The antibody Fv described here covered a patch of a bacterial AAA+ ATPase domain-containing protein made up of one helix face, the loop and strand that follow it, and part of a second helix. All structures and outcomes were computed, and none rests on a binding measurement.

Target sequence: MEWIGRAENLVIAGPSGTGKSHFVEGLAHAAIENDLRVAWFTLETLTAAIAKTKIDNSTARTVARICRADLIVIDDIGMLPAGTDAAEAFYRIIDAAYERRSIAVTSNIHPSGFDTIMPKTLATAAVDRLLHHAHLVLTTGDSHRLAQALAGKGVIPLN

Starting Fv: VH: QVQLVQSGAEVKKPGASVKVSCKASGYTFTNFYINWMRQAPGQGLEWMGWIDVKNGKTTYADKFQGRVTFTLDTSISTAYMELSRLRSDDTAVYYCARSLRNTDGLLFHYWGQGTLVTVSS VL: DVVMTQSPLSLPVTLGQPASISCRSSQSLKEINGFIHLHWYLQKPGQSPQLLIYLVSFRRSGVPDRFSGSGSGTDFTLKISRVEAEDVGVYYCMQSDEDSPTFGQGTKLEIK

Predicted starting complex, target first:
Amino acid sequence: MEWIGRAENLVIAGPSGTGKSHFVEGLAHAAIENDLRVAWFTLETLTAAIAKTKIDNSTARTVARICRADLIVIDDIGMLPAGTDAAEAFYRIIDAAYERRSIAVTSNIHPSGFDTIMPKTLATAAVDRLLHHAHLVLTTGDSHRLAQALAGKGVIPLN
Amino acid sequence: QVQLVQSGAEVKKPGASVKVSCKASGYTFTNFYINWMRQAPGQGLEWMGWIDVKNGKTTYADKFQGRVTFTLDTSISTAYMELSRLRSDDTAVYYCARSLRNTDGLLFHYWGQGTLVTVSS
Amino acid sequence: DVVMTQSPLSLPVTLGQPASISCRSSQSLKEINGFIHLHWYLQKPGQSPQLLIYLVSFRRSGVPDRFSGSGSGTDFTLKISRVEAEDVGVYYCMQSDEDSPTFGQGTKLEIK
Repeated sequence: MEWIGRAENLVIAGPSGTGKSHFVEGLAHAAIENDLRVAWFTLETLTAAIAKTKIDNSTARTVARICRADLIVIDDIGMLPAGTDAAEAFYRIIDAAYERRSIAVTSNIHPSGFDTIMPKTLATAAVDRLLHHAHLVLTTGDSHRLAQALAGKGVIPLN
Repeated sequence: QVQLVQSGAEVKKPGASVKVSCKASGYTFTNFYINWMRQAPGQGLEWMGWIDVKNGKTTYADKFQGRVTFTLDTSISTAYMELSRLRSDDTAVYYCARSLRNTDGLLFHYWGQGTLVTVSS
Repeated sequence: DVVMTQSPLSLPVTLGQPASISCRSSQSLKEINGFIHLHWYLQKPGQSPQLLIYLVSFRRSGVPDRFSGSGSGTDFTLKISRVEAEDVGVYYCMQSDEDSPTFGQGTKLEIK
């Protein structure tokens, strides 16, 4: 959990069905057991939460409330094409959390490919911030190996 | 190693006050709320409120507003609950429990051992 | 205040058999930052309550995997797949989704 105390990020990328979501659920469980606050979203539910705030002009307040968490999980990136609203929601959280809070992301595509599923300008800005202090883990299909790699300090070093 | 140790049992008459202590150890006292619950004999649990150990802010359940006071002595990592104008239906075991500050919802991982307060006429 | 209603209030169970406890809220519990704040505590005879399950389905560290929680909206369930003698006590659900947390009235589990 020391990486959360340093406001570092975790990105787990790999094919669907490789245990990424199960691992981040376990991570959330462990963080809560260590007296850390956790917020949990999919890209879809995050988009919906931010979209509601445009109706009542509460976007800044809602982003601040989410970023009071010590760890923010954004699950299931790349499952479906994202629109501009999803890209904006993603970027708002990444930017607000940058160097202040930890974000854990799961994706079925590598972050270098986020511009294939969301507008390039937002994708580039979000990925740059996300990866600046991130542990990137690439999965190949074995959830047991993923758990061992992360638990045993097998997190792939930042590029 | 997180511990909450409460003061001993008390017997009081109607109209009196009682003050129960809760001494914390094994963690950074000021990072949490101290919550108070009670449990009447043979009954369920009832939340009475919390105190924010960092700034002393209190929140009391409506039922106890005006009769209960939470205080702190941070120099000895101790929280106090005082209940005034006691009635016979205040007979209960009183518990302190720790919860995380500024959380979306209260969660009680650690509880004190309980303090029996008996109010007898 | 949100009223939490448990059923049954008394649950005699044969050792090794499953048990199920229902908890119903008077209003729908909402996700707050992605979680529903519904928790389960066990109070063993003569002890303080202890946390078993939090956020509907997360087991506290050290709780056996024969315990599971589920539910949404107004309906929540705690299940024990195989009851053991150490499971005896009173089970409470608690919501902390709204301003004041409230507990169910308790379910007393006994070995028959």

Numbering is sequential along each chain. In the starting model, light-chain Tyr54, Phe58, Arg59 and Ser61 lay along the target helix bearing His29, Ile32 and Glu33. Light-chain Asn33 and Phe35, in CDR-L1, met the strand around target Ala39 and Trp40, while heavy-chain Phe32, Arg98 and Leu100 surrounded target Asp35 in the loop. Each variant was built on and compared with the best design up to that point, called the parent.

The first variant combined heavy-chain R98N/N102E with light-chain N33Q. Heavy-chain Arg98 had formed a salt bridge with target Asp35, and Asn102 had grazed target Arg37 and Arg68. Light-chain Asn33 had rested against target Ala39 and Ile66, with hydrogen bonds to Arg65 and the Trp40 backbone. The variant ranked far worse and could not be placed reliably on the target. Loss of the salt bridge may have contributed, but the changes could not be separated.

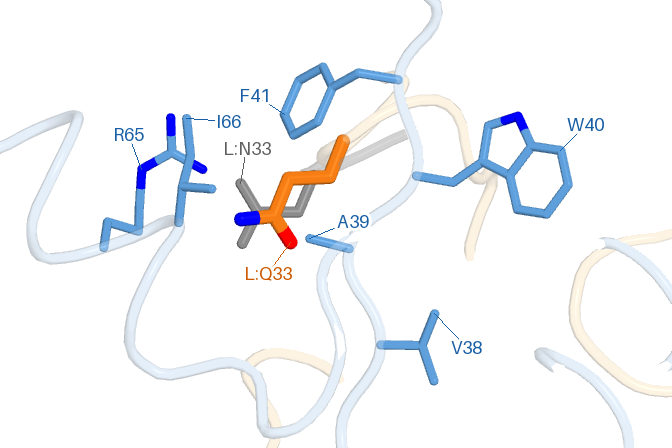
Light-chain N33Q is overlaid on the parent pose near target Ala39, Trp40, Arg65 and Ile66, with the old side chain gray, the new one orange and target residues blue. Only one of the repeated predictions is pictured each time, with dashes for its possible hydrogen bonds; the text goes by what most predictions agree on, which may be fewer bonds.

Heavy-chain F32H/R98Y came together with light-chain R59I. Both heavy-chain residues had contacted target Asp35, and the light-chain Arg59 backbone had hydrogen-bonded to target His29. The modelled interface deteriorated sharply, leaving no trustworthy pose. Once more the positive partner of Asp35 had been removed, a plausible but unisolated cause.

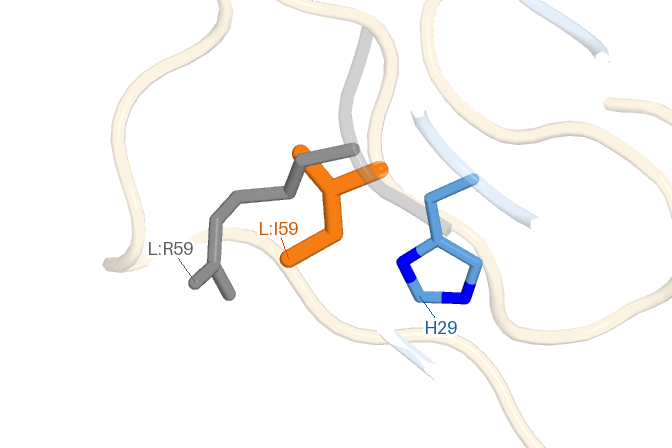
Light-chain R59I is shown beside target His29.

Heavy-chain H109F replaced a CDR-H3 histidine that had only brushed target Ile32 and Glu33. The modelled interface improved, and this variant became the parent. Phenylalanine packed against both residues, its nonpolar ring probably better suited than an imidazole to the isoleucine and the aliphatic stem of the glutamate.

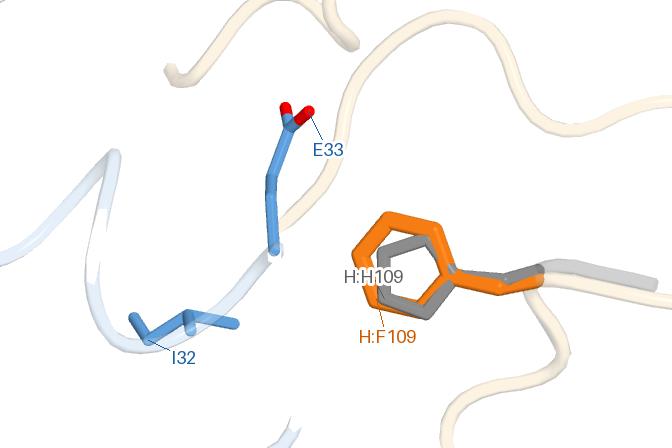
Heavy-chain H109F is shown with target Ile32 and Glu33.

Heavy-chain L100K altered a CDR-H3 leucine lying against target Asp35 and Arg37. It ranked about level with the parent and was not kept. Lysine stayed against Asp35 and hydrogen-bonded to its backbone, but gave up the packing with Arg37, so gain and loss may have cancelled.

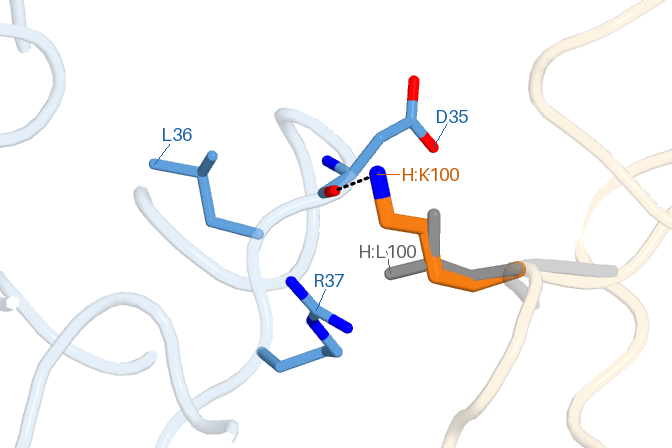
Heavy-chain L100K is shown with target Asp35, Leu36 and Arg37.

Light-chain N33F/G34T/S61E involved both strand and helix contacts. Asn33 had paired backbone to backbone with target Trp40, Gly34 had skimmed the same residue, and the Ser61 backbone had hydrogen-bonded to target Glu33. This variant ranked far worse, and its position on the target was uncertain. Crowding in CDR-L1 and repulsion between the new glutamate and Glu33 were both possible causes.

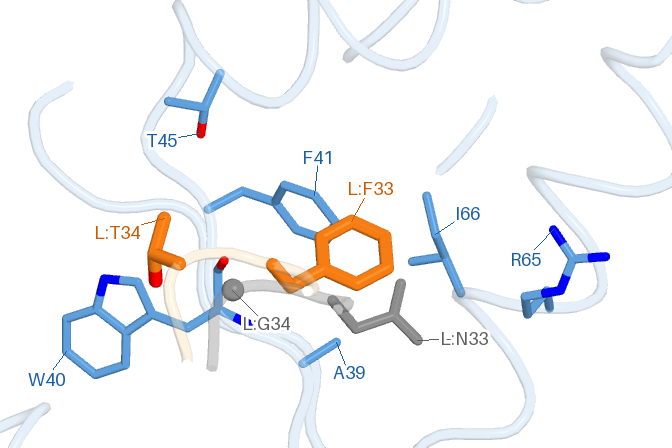
Light-chain N33F/G34T is overlaid on the parent pose near target Ala39, Trp40, Phe41 and Ile66.

Heavy-chain N102D changed a CDR-H3 asparagine in marginal contact with target Arg37. The variant ranked better and was carried forward. Aspartate remained just as peripheral, so direct contacts did not explain the gain; longer-range attraction to the arginine might have.

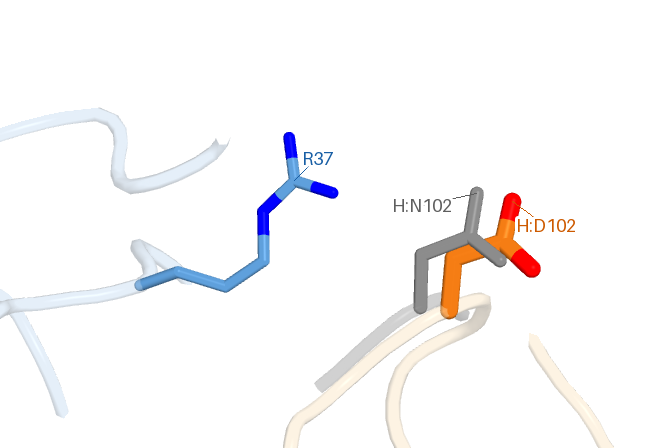
Heavy-chain N102D is shown near target Arg37.

Heavy-chain F109Y was combined with light-chain Y54W/F58E. All three original rings had touched target Ile32. Light-chain Tyr54, a framework residue, had also hydrogen-bonded to target Glu33 and the His29 backbone, while light-chain Phe58 had reached target Glu25 and His29. A large deterioration followed, with no dependable pose. Placing a carboxylate beside Ile32 and Glu25 was probably unfavorable, although either other change could have contributed.

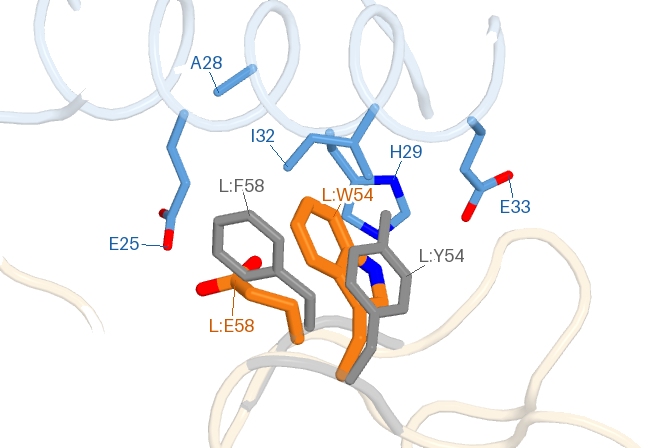
Light-chain Y54W/F58E is overlaid on the parent pose along target Glu25, His29, Ile32 and Glu33.

Heavy-chain F109Y alone added a hydroxyl to the ring resting on target Ile32 and Glu33. It ranked far worse. Tyrosine touched and hydrogen-bonded to Glu33 but no longer packed against Ile32, and light-chain Phe58 lost its contact with target Glu25. Accommodating the hydroxyl apparently cost more in nonpolar packing than the new bond returned.

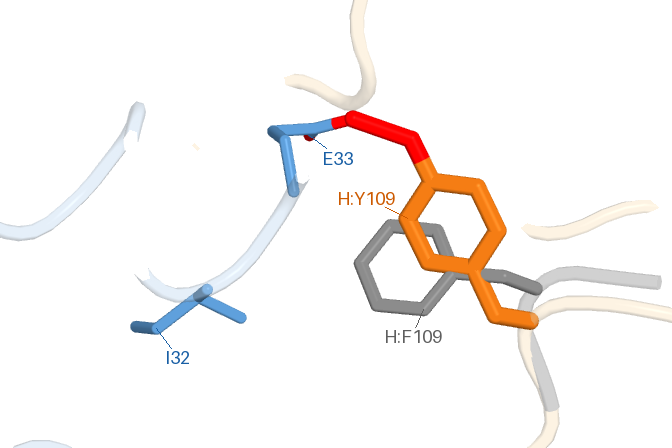
Heavy-chain F109Y is shown with target Ile32 and Glu33.

Light-chain N33Y/G34E/Y54F replaced the two loop residues beside target Trp40 and the tyrosine that had hydrogen-bonded to target His29 and Glu33. The modelled interface deteriorated greatly, and no reliable placement emerged. Added bulk next to the strand, removal of the Tyr54 hydroxyl, or both may have been responsible.

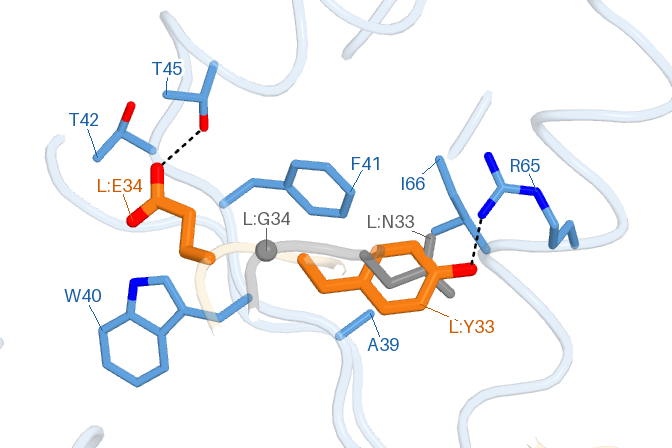
Light-chain N33Y/G34E is shown near target Ala39, Trp40, Phe41 and Arg65.

Heavy-chain D102K accompanied light-chain Y54L/F58N. The aspartate had sat at the edge of target Arg37, and the two rings had covered the helix around target Ile32. The variant ranked far worse, with a pose too uncertain to interpret. Smaller side chains likely left the helix poorly covered, and lysine may have been repelled by Arg37.

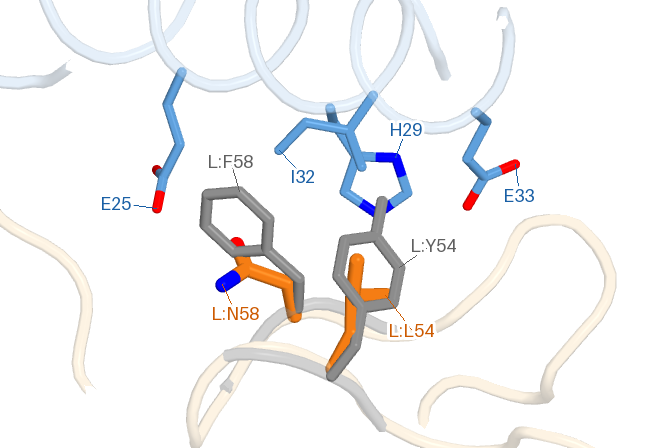
Light-chain Y54L/F58N is overlaid on the parent pose beside target Glu25, His29, Ile32 and Glu33.

In light-chain N33D/L55Y/R59H, the original asparagine had contacted target Ala39, Trp40, Arg65 and Ile66, the leucine had grazed Ile32, and the arginine backbone had bonded to His29. The ranking was essentially unchanged, and the parent was retained. Aspartate kept only the Ala39 contact and the Trp40 backbone bond, tyrosine packed against Ile32, and histidine preserved the His29 bond. Heavy-chain Asp102 and Thr103 gained contacts with target Arg68 and Arg37, respectively, and heavy-chain Asp104 formed a salt bridge with target Arg65. Light-chain Tyr54 lost its bond to the target His29 backbone. These shifts appeared to offset one another.

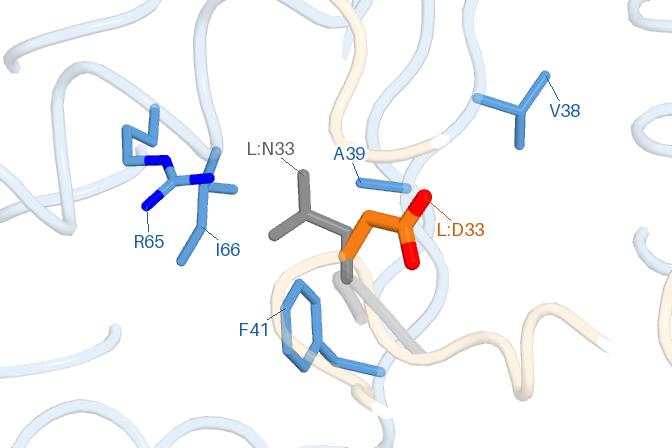
Light-chain N33D is shown with target Ala39, Arg65 and Ile66.

Light-chain R59L changed only the CDR-L2 arginine whose backbone had bonded to target His29. The modelled interface neither improved nor deteriorated appreciably, and the change was set aside. The bond persisted, as expected for a main-chain interaction, although light-chain Phe58 slipped away from target Glu25.

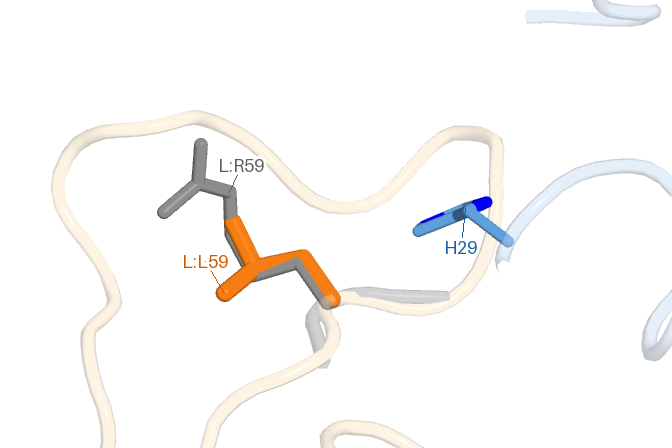
Light-chain R59L is shown beside target His29.

Heavy-chain V53A/T103S was paired with light-chain F58W. The valine, in CDR-H2, had made no consistent target contact, the threonine had brushed target Arg37, and the phenylalanine had lain against target Glu25, His29 and Ile32. The modelled interface improved, making this the new parent. Tryptophan kept those helix contacts and added target Ala28 and Trp40, while light-chain Tyr54 lost its bond to the target His29 backbone. Neither heavy-chain position gained a contact. The larger ring, spanning helix and strand, was the likeliest contributor, but it was not tested alone.

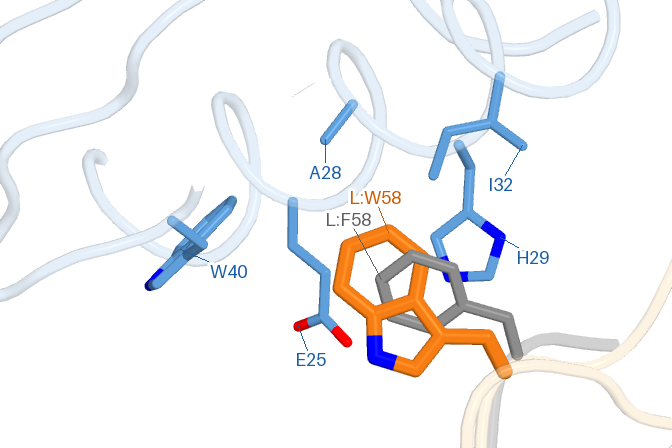
Light-chain F58W is shown with target Glu25, Ala28, His29, Ile32 and Trp40.

Heavy-chain R101H replaced a CDR-H3 arginine that had scarcely reached target Arg37. It ranked about the same and was not adopted. Histidine was equally remote, suggesting that this side chain contributed little to the interface.

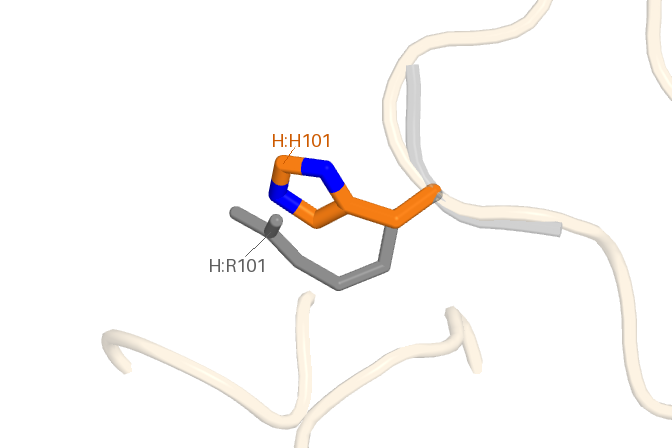
Heavy-chain R101H is shown with no target residue close enough to be drawn.

Light-chain G34W put an indole on a CDR-L1 glycine that had lightly touched target Trp40 and Phe41. The variant ranked worse. Tryptophan packed against target Trp40 and Thr45, but neighboring light-chain Phe35 lost target Ala39. The added bulk, or the loss of glycine's backbone freedom, probably disturbed how the loop sat on the strand.

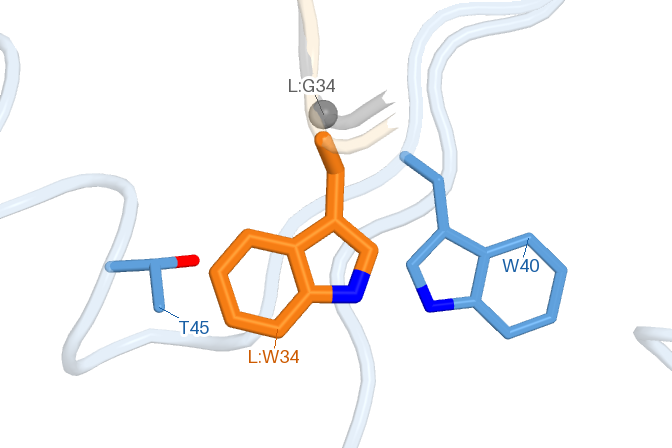
Light-chain G34W is shown with target Trp40 and Thr45.

Light-chain R59Q exchanged an arginine that, in this parent, had made only glancing contact with target His29 and Glu33. The ranking held steady, so the parent stayed. Glutamine formed a backbone hydrogen bond to His29, and the result again suggested that the side chain here mattered little.

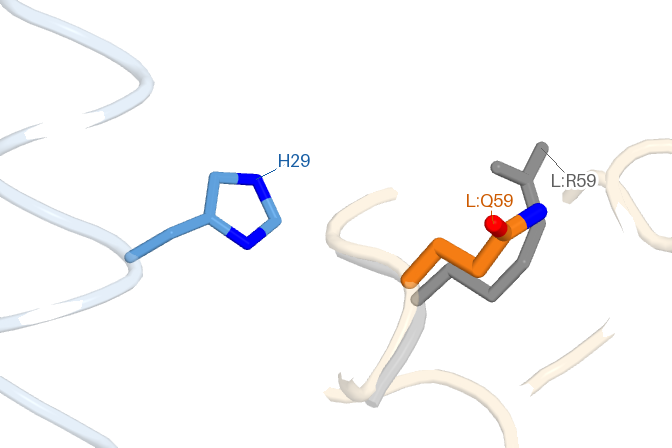
Light-chain R59Q is shown beside target His29.

Light-chain N33P/W58F/R60Y replaced the asparagine hydrogen-bonded to target Trp40 and Arg65, the tryptophan spanning helix and strand, and an arginine at the fringe of target Glu33. The modelled interface deteriorated severely. Proline touched target Ala39 and Phe41 but made none of the asparagine's hydrogen bonds, phenylalanine retained only target His29 and Ile32, and light-chain Phe35 lost target Ala39. The new tyrosine packed against Glu33, heavy-chain Asp104 formed a salt bridge with target Arg65, and light-chain Tyr54 regained its bond to the target His29 backbone. These gains were probably outweighed by the smaller ring and by proline, which has no backbone NH to donate.

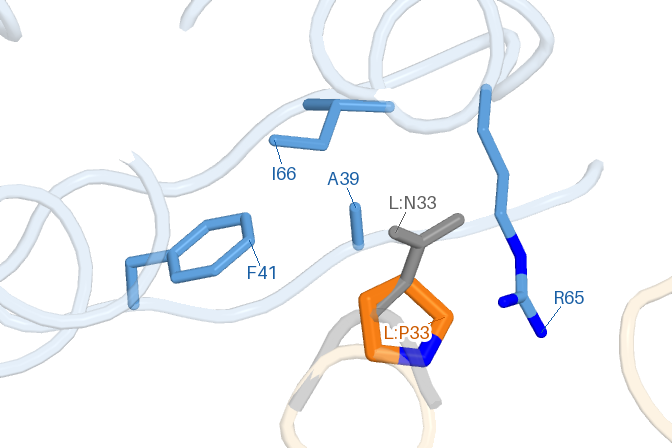
Light-chain N33P is shown with target Ala39, Phe41, Arg65 and Ile66.

The best design overall carried heavy-chain V53A/N102D/T103S/H109F and light-chain F58W. It ranked far better than the starting Fv, and its interface was predicted with confidence.

Final Fv: VH: QVQLVQSGAEVKKPGASVKVSCKASGYTFTNFYINWMRQAPGQGLEWMGWIDAKNGKTTYADKFQGRVTFTLDTSISTAYMELSRLRSDDTAVYYCARSLRDSDGLLFFYWGQGTLVTVSS VL: DVVMTQSPLSLPVTLGQPASISCRSSQSLKEINGFIHLHWYLQKPGQSPQLLIYLVSWRRSGVPDRFSGSGSGTDFTLKISRVEAEDVGVYYCMQSDEDSPTFGQGTKLEIK

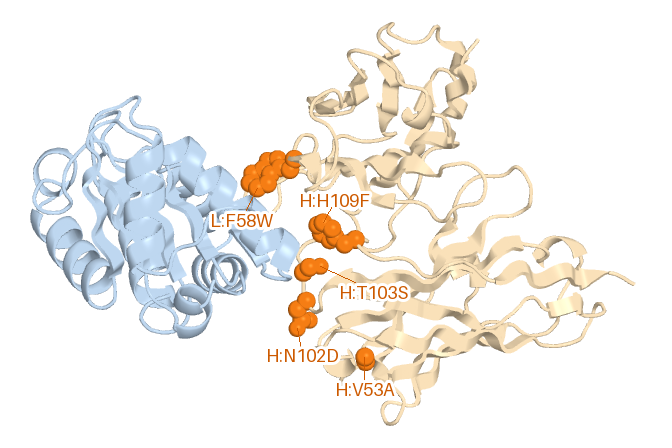
The whole final complex is shown with the target pale blue, the binder pale orange and the side chains that differ from the start as orange spheres.

Taken together, the predictions favored aromatic cover over the target helix around Ile32: phenylalanine at heavy-chain 109, tryptophan at light-chain 58, and light-chain Tyr54 hydrogen-bonding to target His29 and Glu33, with light-chain Ser61 also bonded to Glu33. Along the strand, they favored a compact CDR-L1, with a small polar residue at light-chain 33 pairing with the target Trp40 backbone, followed by glycine and phenylalanine. At target Asp35, every well-ranked design kept heavy-chain Phe32 and Arg98, although neither was changed alone. Near target Arg37, aspartate was preferred to asparagine at heavy-chain 102.

Light-chain 59 and heavy-chain 100 and 101 tolerated the single changes tried. The clearest things to avoid were tyrosine at heavy-chain 109 and tryptophan at light-chain 34, each of which made a new contact while costing existing packing. With less certainty, because the evidence came from combined changes, the predictions also disfavored larger residues or proline at light-chain 33, loss of the rings at light-chain 54 and 58, and removal of the salt bridge to target Asp35.